The target is the glucose import ATP-binding protein GlcV.

Target sequence: MENMIEVKELTKYYNGLAAVDHINVEVEEGEVFGFLGPNGAGKTTTVRILTGIIKPSSGKANIMGFDIQRDPIKAKQMMGIVPELSNAYTELSAWNNLQFMAELYGVPKKDAKQRAEELLMKFDLYGRKDHKVSTFSKGMKQKLIIAMSLMNDPEILFLDEPTSGLDVQSARLIRDTVLDLHKVGKTIFLTTHYMEEANQLCDKIAIINHGKIAAIDAPEKLKNENRRAGMGGG

Starting nanobody, numbered sequentially along its chain: QVQLQESGGGLVQPGGSLRLSCAASGFTFWSNIMRWYRQAPGEEREFVAFINVGGGPSNYADSVKGRFTISRDNGKNTLYLQMNSLKPEDTAVYFCVARMFLSPPSWGQGTQVTVSS

Co-folded model of the target and the binder:
Amino acid sequence: MENMIEVKELTKYYNGLAAVDHINVEVEEGEVFGFLGPNGAGKTTTVRILTGIIKPSSGKANIMGFDIQRDPIKAKQMMGIVPELSNAYTELSAWNNLQFMAELYGVPKKDAKQRAEELLMKFDLYGRKDHKVSTFSKGMKQKLIIAMSLMNDPEILFLDEPTSGLDVQSARLIRDTVLDLHKVGKTIFLTTHYMEEANQLCDKIAIINHGKIAAIDAPEKLKNENRRAGMGGG
Amino acid sequence: QVQLQESGGGLVQPGGSLRLSCAASGFTFWSNIMRWYRQAPGEEREFVAFINVGGGPSNYADSVKGRFTISRDNGKNTLYLQMNSLKPEDTAVYFCVARMFLSPPSWGQGTQVTVSS
């Protein structure tokens, strides 16, 4: 099980237009994988297929060996998901947001307390754990949303445009959070349209355009090489 | 302190069977995905199987599918690997593995399995 995510010839049509067009992706355990491309290139559609929100038109995808169409519940149990437009419960404290998520996931109370404490400390939110989220900056809210997605202890974290709409300082805080999760071996699939963000965060990047992967490799190699179409296949 | 103690390894003839056990302590066993890995001499560690929380589904490396069965007893905090139809290529040290929340994996000491005539 070297590949936590395996995608083969994945395709999605909307009214005859291929929003995702025969893509192939492999993500290894502990890898931070990036989908890099402009808005409308197929990034969010791919995430929605992999997380079970929509069905593909054709192709296959496996999450930890579970087919997303044949075994969707088993696949979803492995995931934490942060969609591009997500919110915390602003009238609850950071602590109560995390405990609420633990209840939804069925996490035992002792584990829920331990996980919430560890997340708040790791994300530098512990000092504000009892403050209402309505008082949080956008960056602090985004860090809490990522923490909420981790309460079920997922094997794979999906982050759709995690820094979109954030100011420079808040975006840096979120990128540092992703780097910290990488250090502890979390497998992460993220999307971005910012090249420098992909270069900073990802072990492997797929450049997607018009629903197709134009190149896929380590960020260093993509920057340093003059690539022809199809060279980053893999 | 997380502790993982494998047992049940040994020498067996091709076609034989062994059952590995891993006694776990120092963490909430039933709420963690548990794994078996193996390492043959001179090779890198290789995934064998995992079993989800709550008696949920398991999965296997292609090389062992249909021959190995992972299971768990949450009342005894014990992970098992039933190995049937053993082949010489299954010769390795077998490791029990748990990943604590937001931490690198914890590994047991390993137990040697040798499949030889």

All structures and binding effects described here are inferred by computation, not observed in experiments.

Round 1. Could I33L and S103G cost the nanobody some of its grip on the target?

Result: No, the predicted grip tightens, and this design becomes the template, the best so far, on which further substitutions are made. In CDR1, L33 rests against target E155 as isoleucine did; in CDR3, G103 still only grazes target V184. Binder R35, already paired with target E155, gains a salt bridge to E29, which may explain the improvement, although binder R99 now lies near the like-charged target K186.

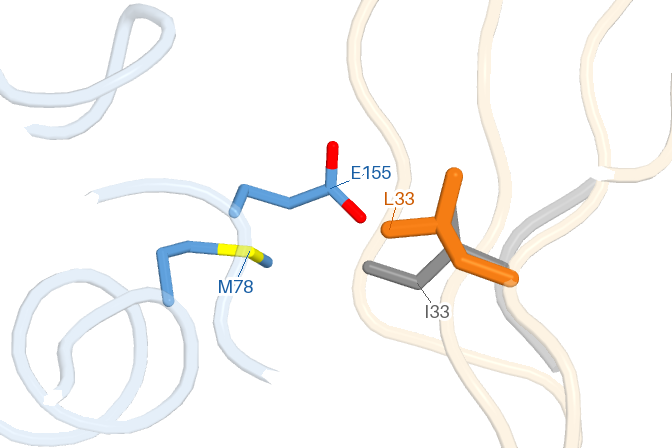
I33L beside target M78 and E155, with the old side chain gray, the new one orange and target residues blue. In every panel, a dashed line is a polar contact in that particular model; a bond that most other predictions lack is treated as absent in the text.

Round 2. Comment on whether P57T and S58T favour or disfavour binding.

Result: They strongly disfavour predicted binding. In CDR2, T57 keeps proline's contacts with target F66 and K74 and adds a hydrogen bond to Q77, while position 58 stays peripheral. Elsewhere, binder T28 loses target D111 and binder N52 loses target M78, perhaps outweighing the new bond.

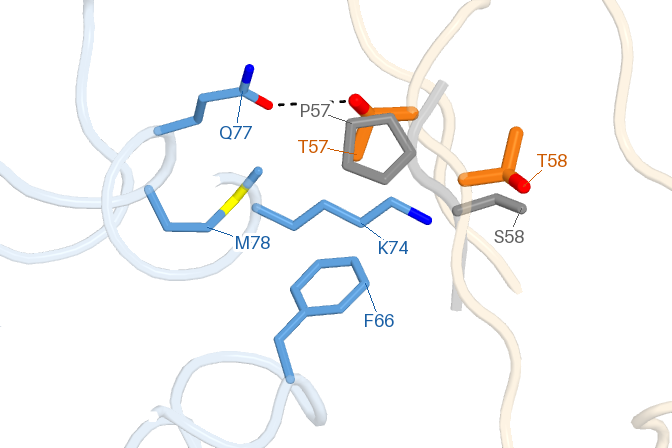
P57T and S58T near target F66, K74, Q77 and M78.

Round 3. Do T28S, N59I and F101S compromise binding relative to the template?

Result: Yes, severely in the prediction, which yields no reliable complex. Binder T28 had hydrogen-bonded to target D111, and N59 to the backbone of target M64 and G65. The F101 ring in CDR3 had lain against target R115, E118, L119, L150 and D153. Isoleucine cannot make those side-chain hydrogen bonds, and serine cannot fill the ring's space; either could matter.

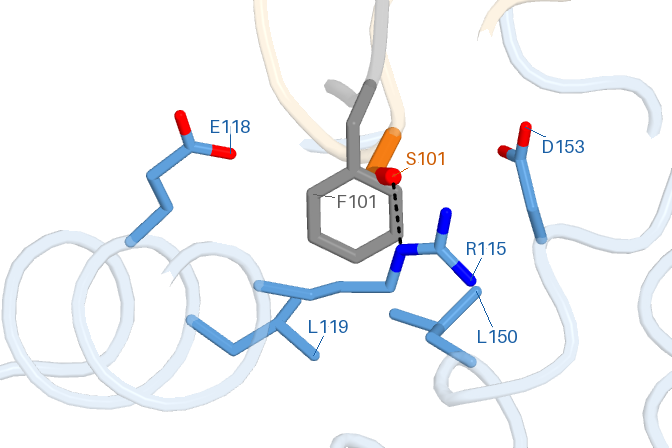
F101S with target R115, E118, L119, L150 and D153.

Round 4. Do R35H, F50R and L102Q make the nanobody a weaker binder?

Result: Yes, it is predicted to be far weaker, with no dependable placement. Binder R35 loses the long, charged side chain that bridged target E29 and E155. Polar residues also replace binder F50, which covered target M64, F66 and M78, and binder L102, which met target E118, L119 and K122. These largely greasy surfaces probably prefer nonpolar partners.

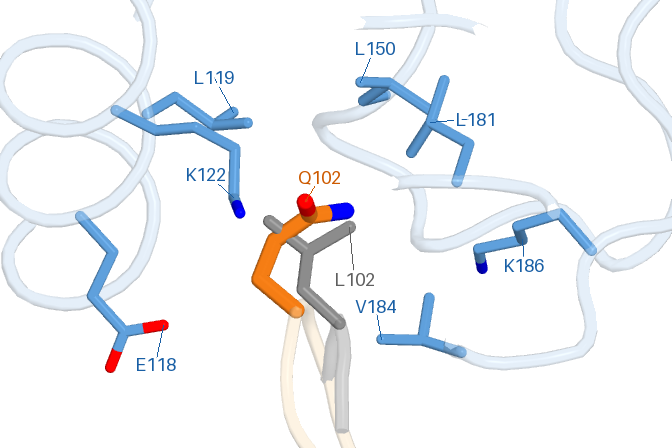
L102Q near target E118, L119 and K122.

Round 5. Do R99F and G103D impair binding?

Result: Yes, modelled binding is badly impaired, and the docking becomes uncertain. Phenylalanine cannot keep binder R99's salt bridge to target E155, while D103 brings a negative charge near nonpolar target V184. Both are plausible costs.

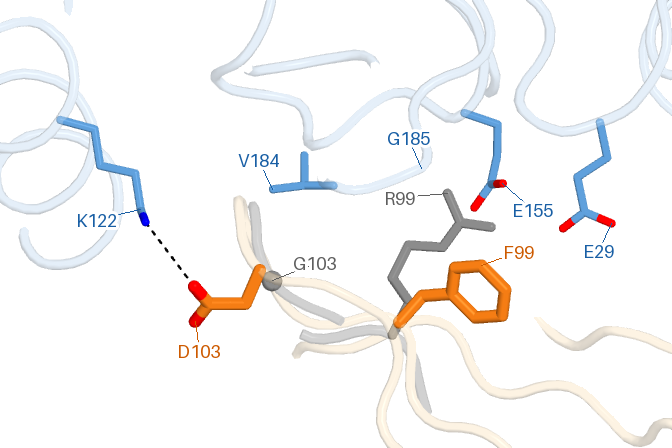
R99F and G103D near target E29, E155 and V184.

Round 6. Could R35N and S58F loosen the binder's grip?

Result: Yes, the predicted grip loosens sharply, leaving no trustworthy arrangement. Asparagine is short and neutral, so it cannot reproduce arginine's salt bridges to target E29 and E155. The added bulk at 58, where serine only skimmed target F66, may also contribute.

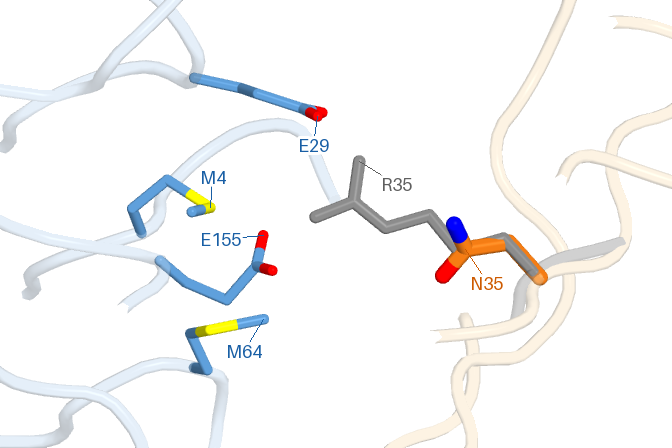
R35N laid onto the earlier design's pose, near target E29 and E155.

Round 7. Comment on whether S31G, F50L and N52K favour or disfavour binding.

Result: They heavily disfavour computed binding. G31 loses serine's hydrogen bond to target D111, and binder T28 lets go of D111 too. L50 reaches target M64 but no longer F66 or M78, suggesting that leucine is too small here. K52 still touches target M78.

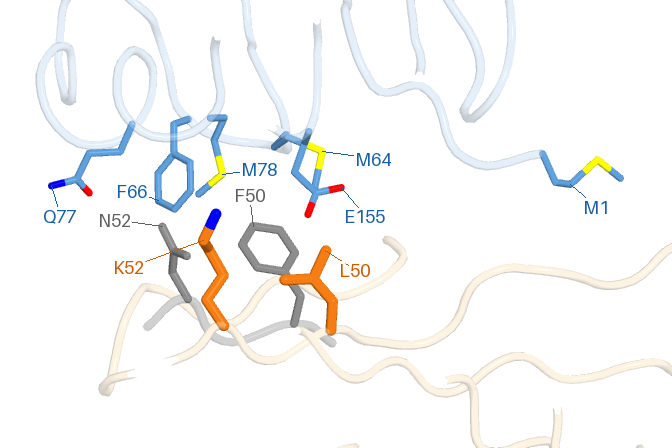
F50L and N52K near target M64, F66 and M78.

Round 8. Do S31Y and L102F compromise binding relative to the template?

Result: No, they roughly match it in the prediction, and the template stays. Y31 trades the bond to target D111 for one to the Y105 backbone, and lies along target G106, V107, P108 and R115. F102 keeps target L119 and K122, exchanging E118 for F123 and L181. Both sites seem to accommodate rings, without a net benefit.

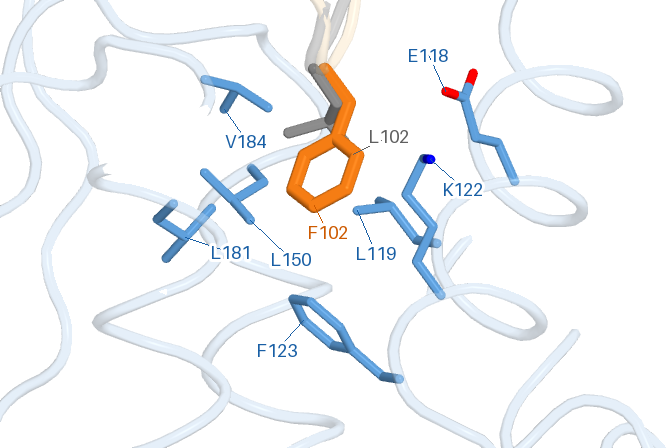
L102F among target L119, K122, F123 and L181.

Round 9. Do R35H, F50I and R99H make this a weaker binder?

Result: Yes, far weaker by prediction, with no credible bound position. Histidine is shorter than arginine and mostly neutral, a poor partner for target E29 and E155. Isoleucine also offers less surface than phenylalanine to target M64, F66 and M78.

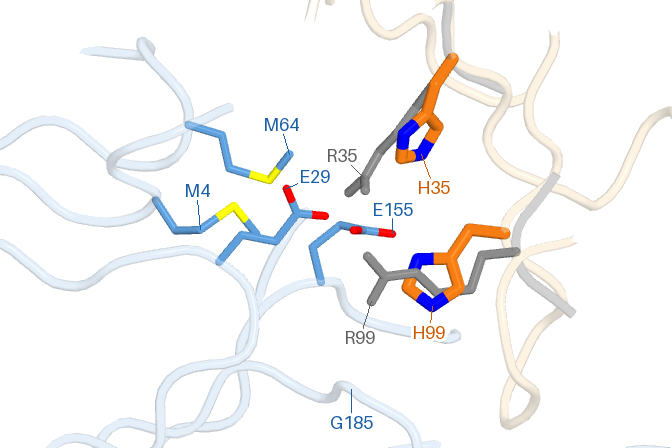
R99H and R35H laid onto the earlier design's pose, near target E29 and E155.

Round 10. Do S31R and R99M impair binding?

Result: Yes, predicted binding suffers greatly. R31 gains a salt bridge to target D111 and a hydrogen bond to Q114, but neutral M99 gives up the salt bridge to target E155. Binder T28 and W30 also lose target D111 and P108, respectively. The new charge pair apparently cannot cover these losses.

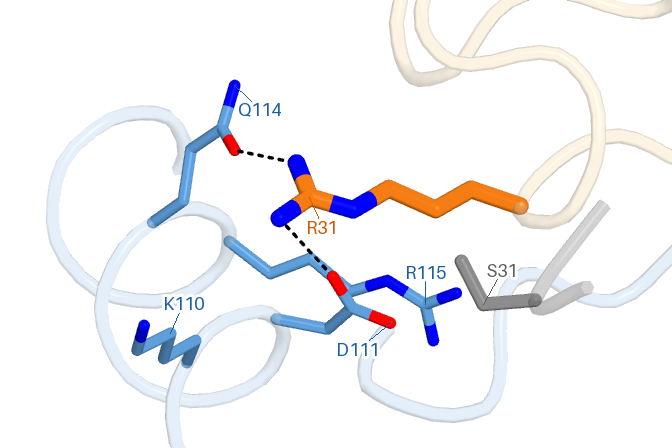
S31R near target D111 and Q114.

Round 11. Could T28I, N52Q and N59Y cost the binder some of its grip?

Result: Yes, the modelled grip is much looser, and no convincing complex emerges. I28 lacks the hydroxyl that bonded to target D111, and Q52 lengthens a side chain beside target M78. Tyrosine may be too large to repeat binder N59's bonds to the backbone of target M64 and G65.

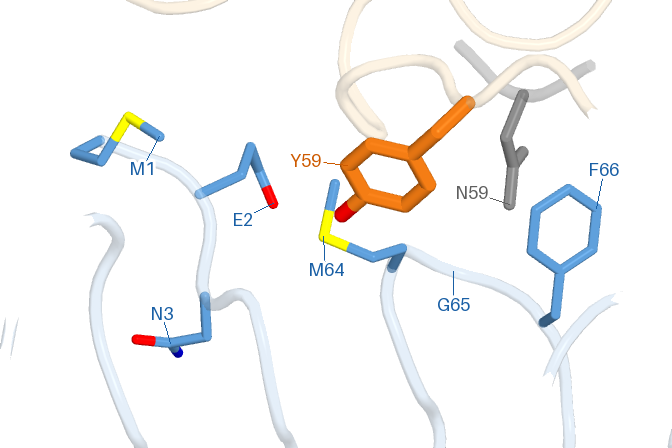
N59Y near target M64, G65 and F66.

Round 12. Comment on whether L33I, R99P and L102R favour or disfavour binding.

Result: They strongly disfavour predicted binding, leaving the placement unresolved. Position 33 returns to its starting residue. Proline removes the charge facing target E155 and constrains CDR3, while R102 brings a positive charge toward target L119 and K122, probably a poor match for both.

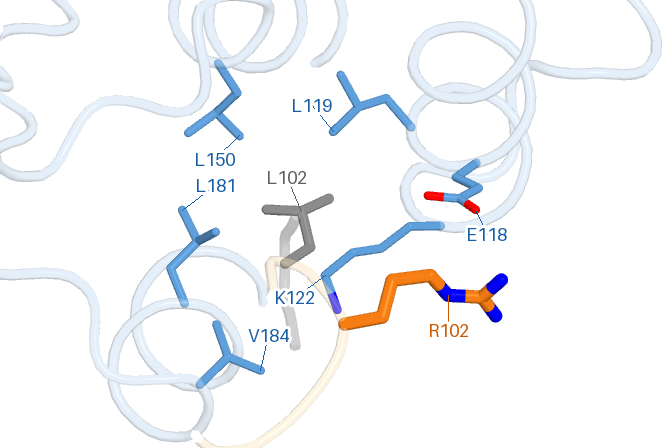
L102R near target E118, L119 and K122.

Round 13. Do N52H and G55Y compromise binding relative to the template?

Result: No, they are a predicted improvement and give the new template. H52 keeps the contact with target M78. Where glycine made no lasting contact, Y55 leans on target Q77 and hydrogen-bonds to the target Y105 backbone. CDR1 also changes partners: binder T28 and W30 release target D111 and P108, while binder N32 gains hydrogen bonds to target R115, N152 and D153. The added surface and the new bonds may both help.

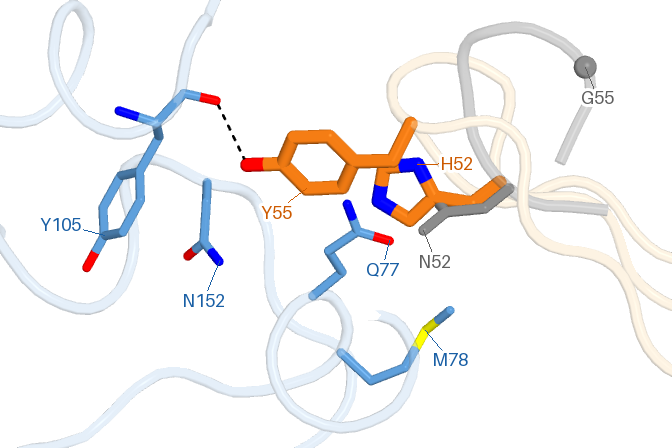
N52H and G55Y near target Q77, M78 and Y105.

Round 14. Do L33Y, S58E and G103I make the nanobody a weaker binder?

Result: Yes, weaker in the prediction. Y33 reaches target M78 as well as E155, while E58 and I103 remain marginal. Binder N32 loses its bonds to target R115, N152 and D153, possibly because its larger neighbour shifts the loop.

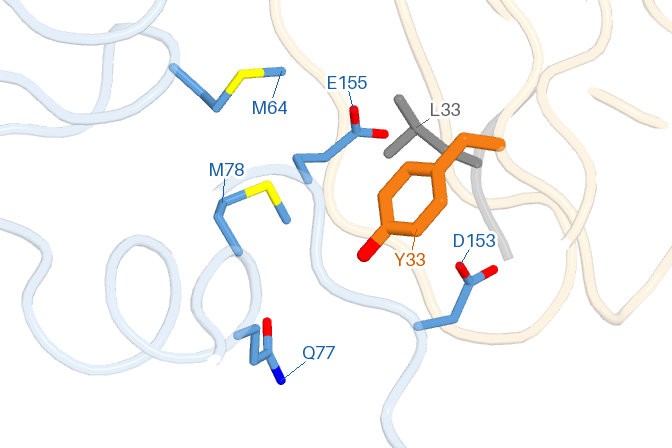
L33Y near target M78, D153 and E155.

Round 15. Do F29L and Y55F impair binding?

Result: No; predicted binding is left about the same, and the template is kept. L29 settles against target Q114 and R115, where phenylalanine had only brushed D111. F55 retains target Q77 but lacks the hydroxyl that bonded to target Y105. That bond may be dispensable, or its loss offset in CDR1, where binder S31 gains a bond to target D153 although N32 loses one to N152.

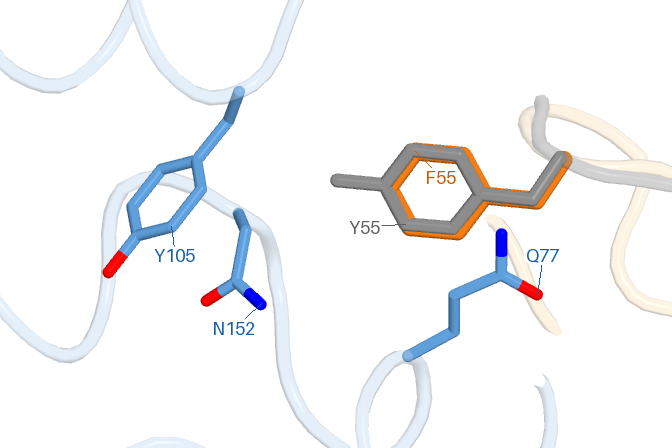
Y55F near target Q77 and Y105.

Round 16. Could T28G, R35L and L102I loosen the binder's grip?

Result: Yes, the computed grip slackens drastically, with no reliable docking. Binder T28 was by now peripheral, and I102 reshapes a nonpolar contact with target L119. Losing binder R35's salt bridges to target E29 and E155 is the likeliest cause, though it is not isolated.

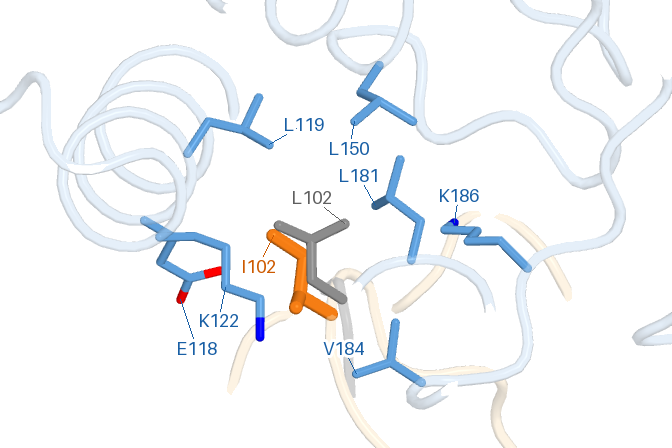
L102I near target L119 and K122.

Round 17. Comment on whether F29N, P57T and P105L favour or disfavour binding.

Result: They favour predicted binding and are carried forward. N29 rests against target Q114, while binder L105, like the proline before it, makes no steady contact. T57 keeps target F66, K74 and M78 and adds a hydrogen bond to Q77. Binder S31 gains a bond to target D153, and binder Y55 loses its bond to target Y105. P57T also appeared in round 2, so that setback may reflect S58T or the earlier template.

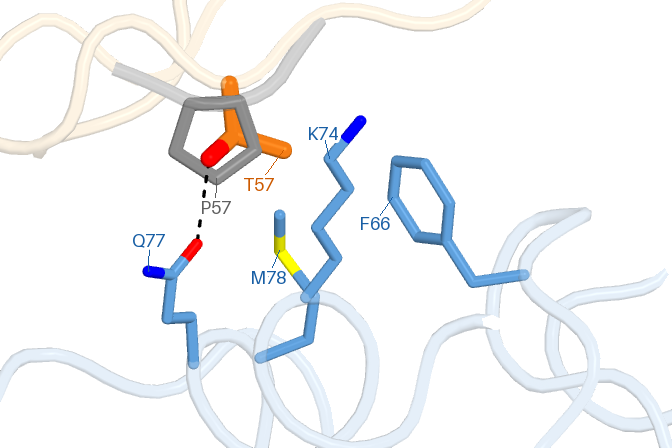
P57T with target F66, K74, Q77 and M78.

This last design is the best overall. It carries F29N, I33L, N52H, G55Y, P57T, S103G and P105L, and is predicted to bind far better than the start, with a confidently modelled interface.

Final sequence: QVQLQESGGGLVQPGGSLRLSCAASGFTNWSNLMRWYRQAPGEEREFVAFIHVGYGTSNYADSVKGRFTISRDNGKNTLYLQMNSLKPEDTAVYFCVARMFLGPLSWGQGTQVTVSS

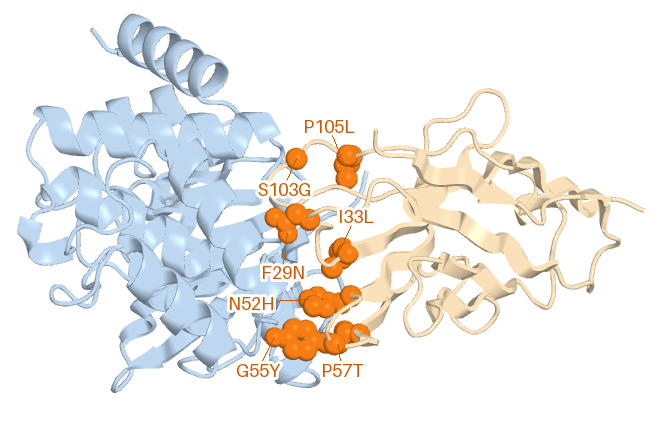
The final complex, with the target pale blue, the binder pale orange and side chains that differ from the start as orange spheres.

For this target, the predictions favour arginine at binder position 35, facing target E29 and E155, and at 99, which ends up bonded to the target V184 backbone. They favour large nonpolar side chains on two patches: binder F50 over target M64, F66 and M78, and binder F101 with leucine or phenylalanine at 102 against the helix bearing target L119 and K122.

Around these, the favoured pattern is an aromatic ring at 55 and threonine at 57 beside target Q77, binder N59 at the target M64 backbone, and binder S31 and N32 hydrogen-bonding around target D153. The predictions argue against removing either arginine, shrinking F50, or making 50, 101 or 102 polar. Since every round combines substitutions, these preferences are inferred from groups of changes, and none is established for a single residue.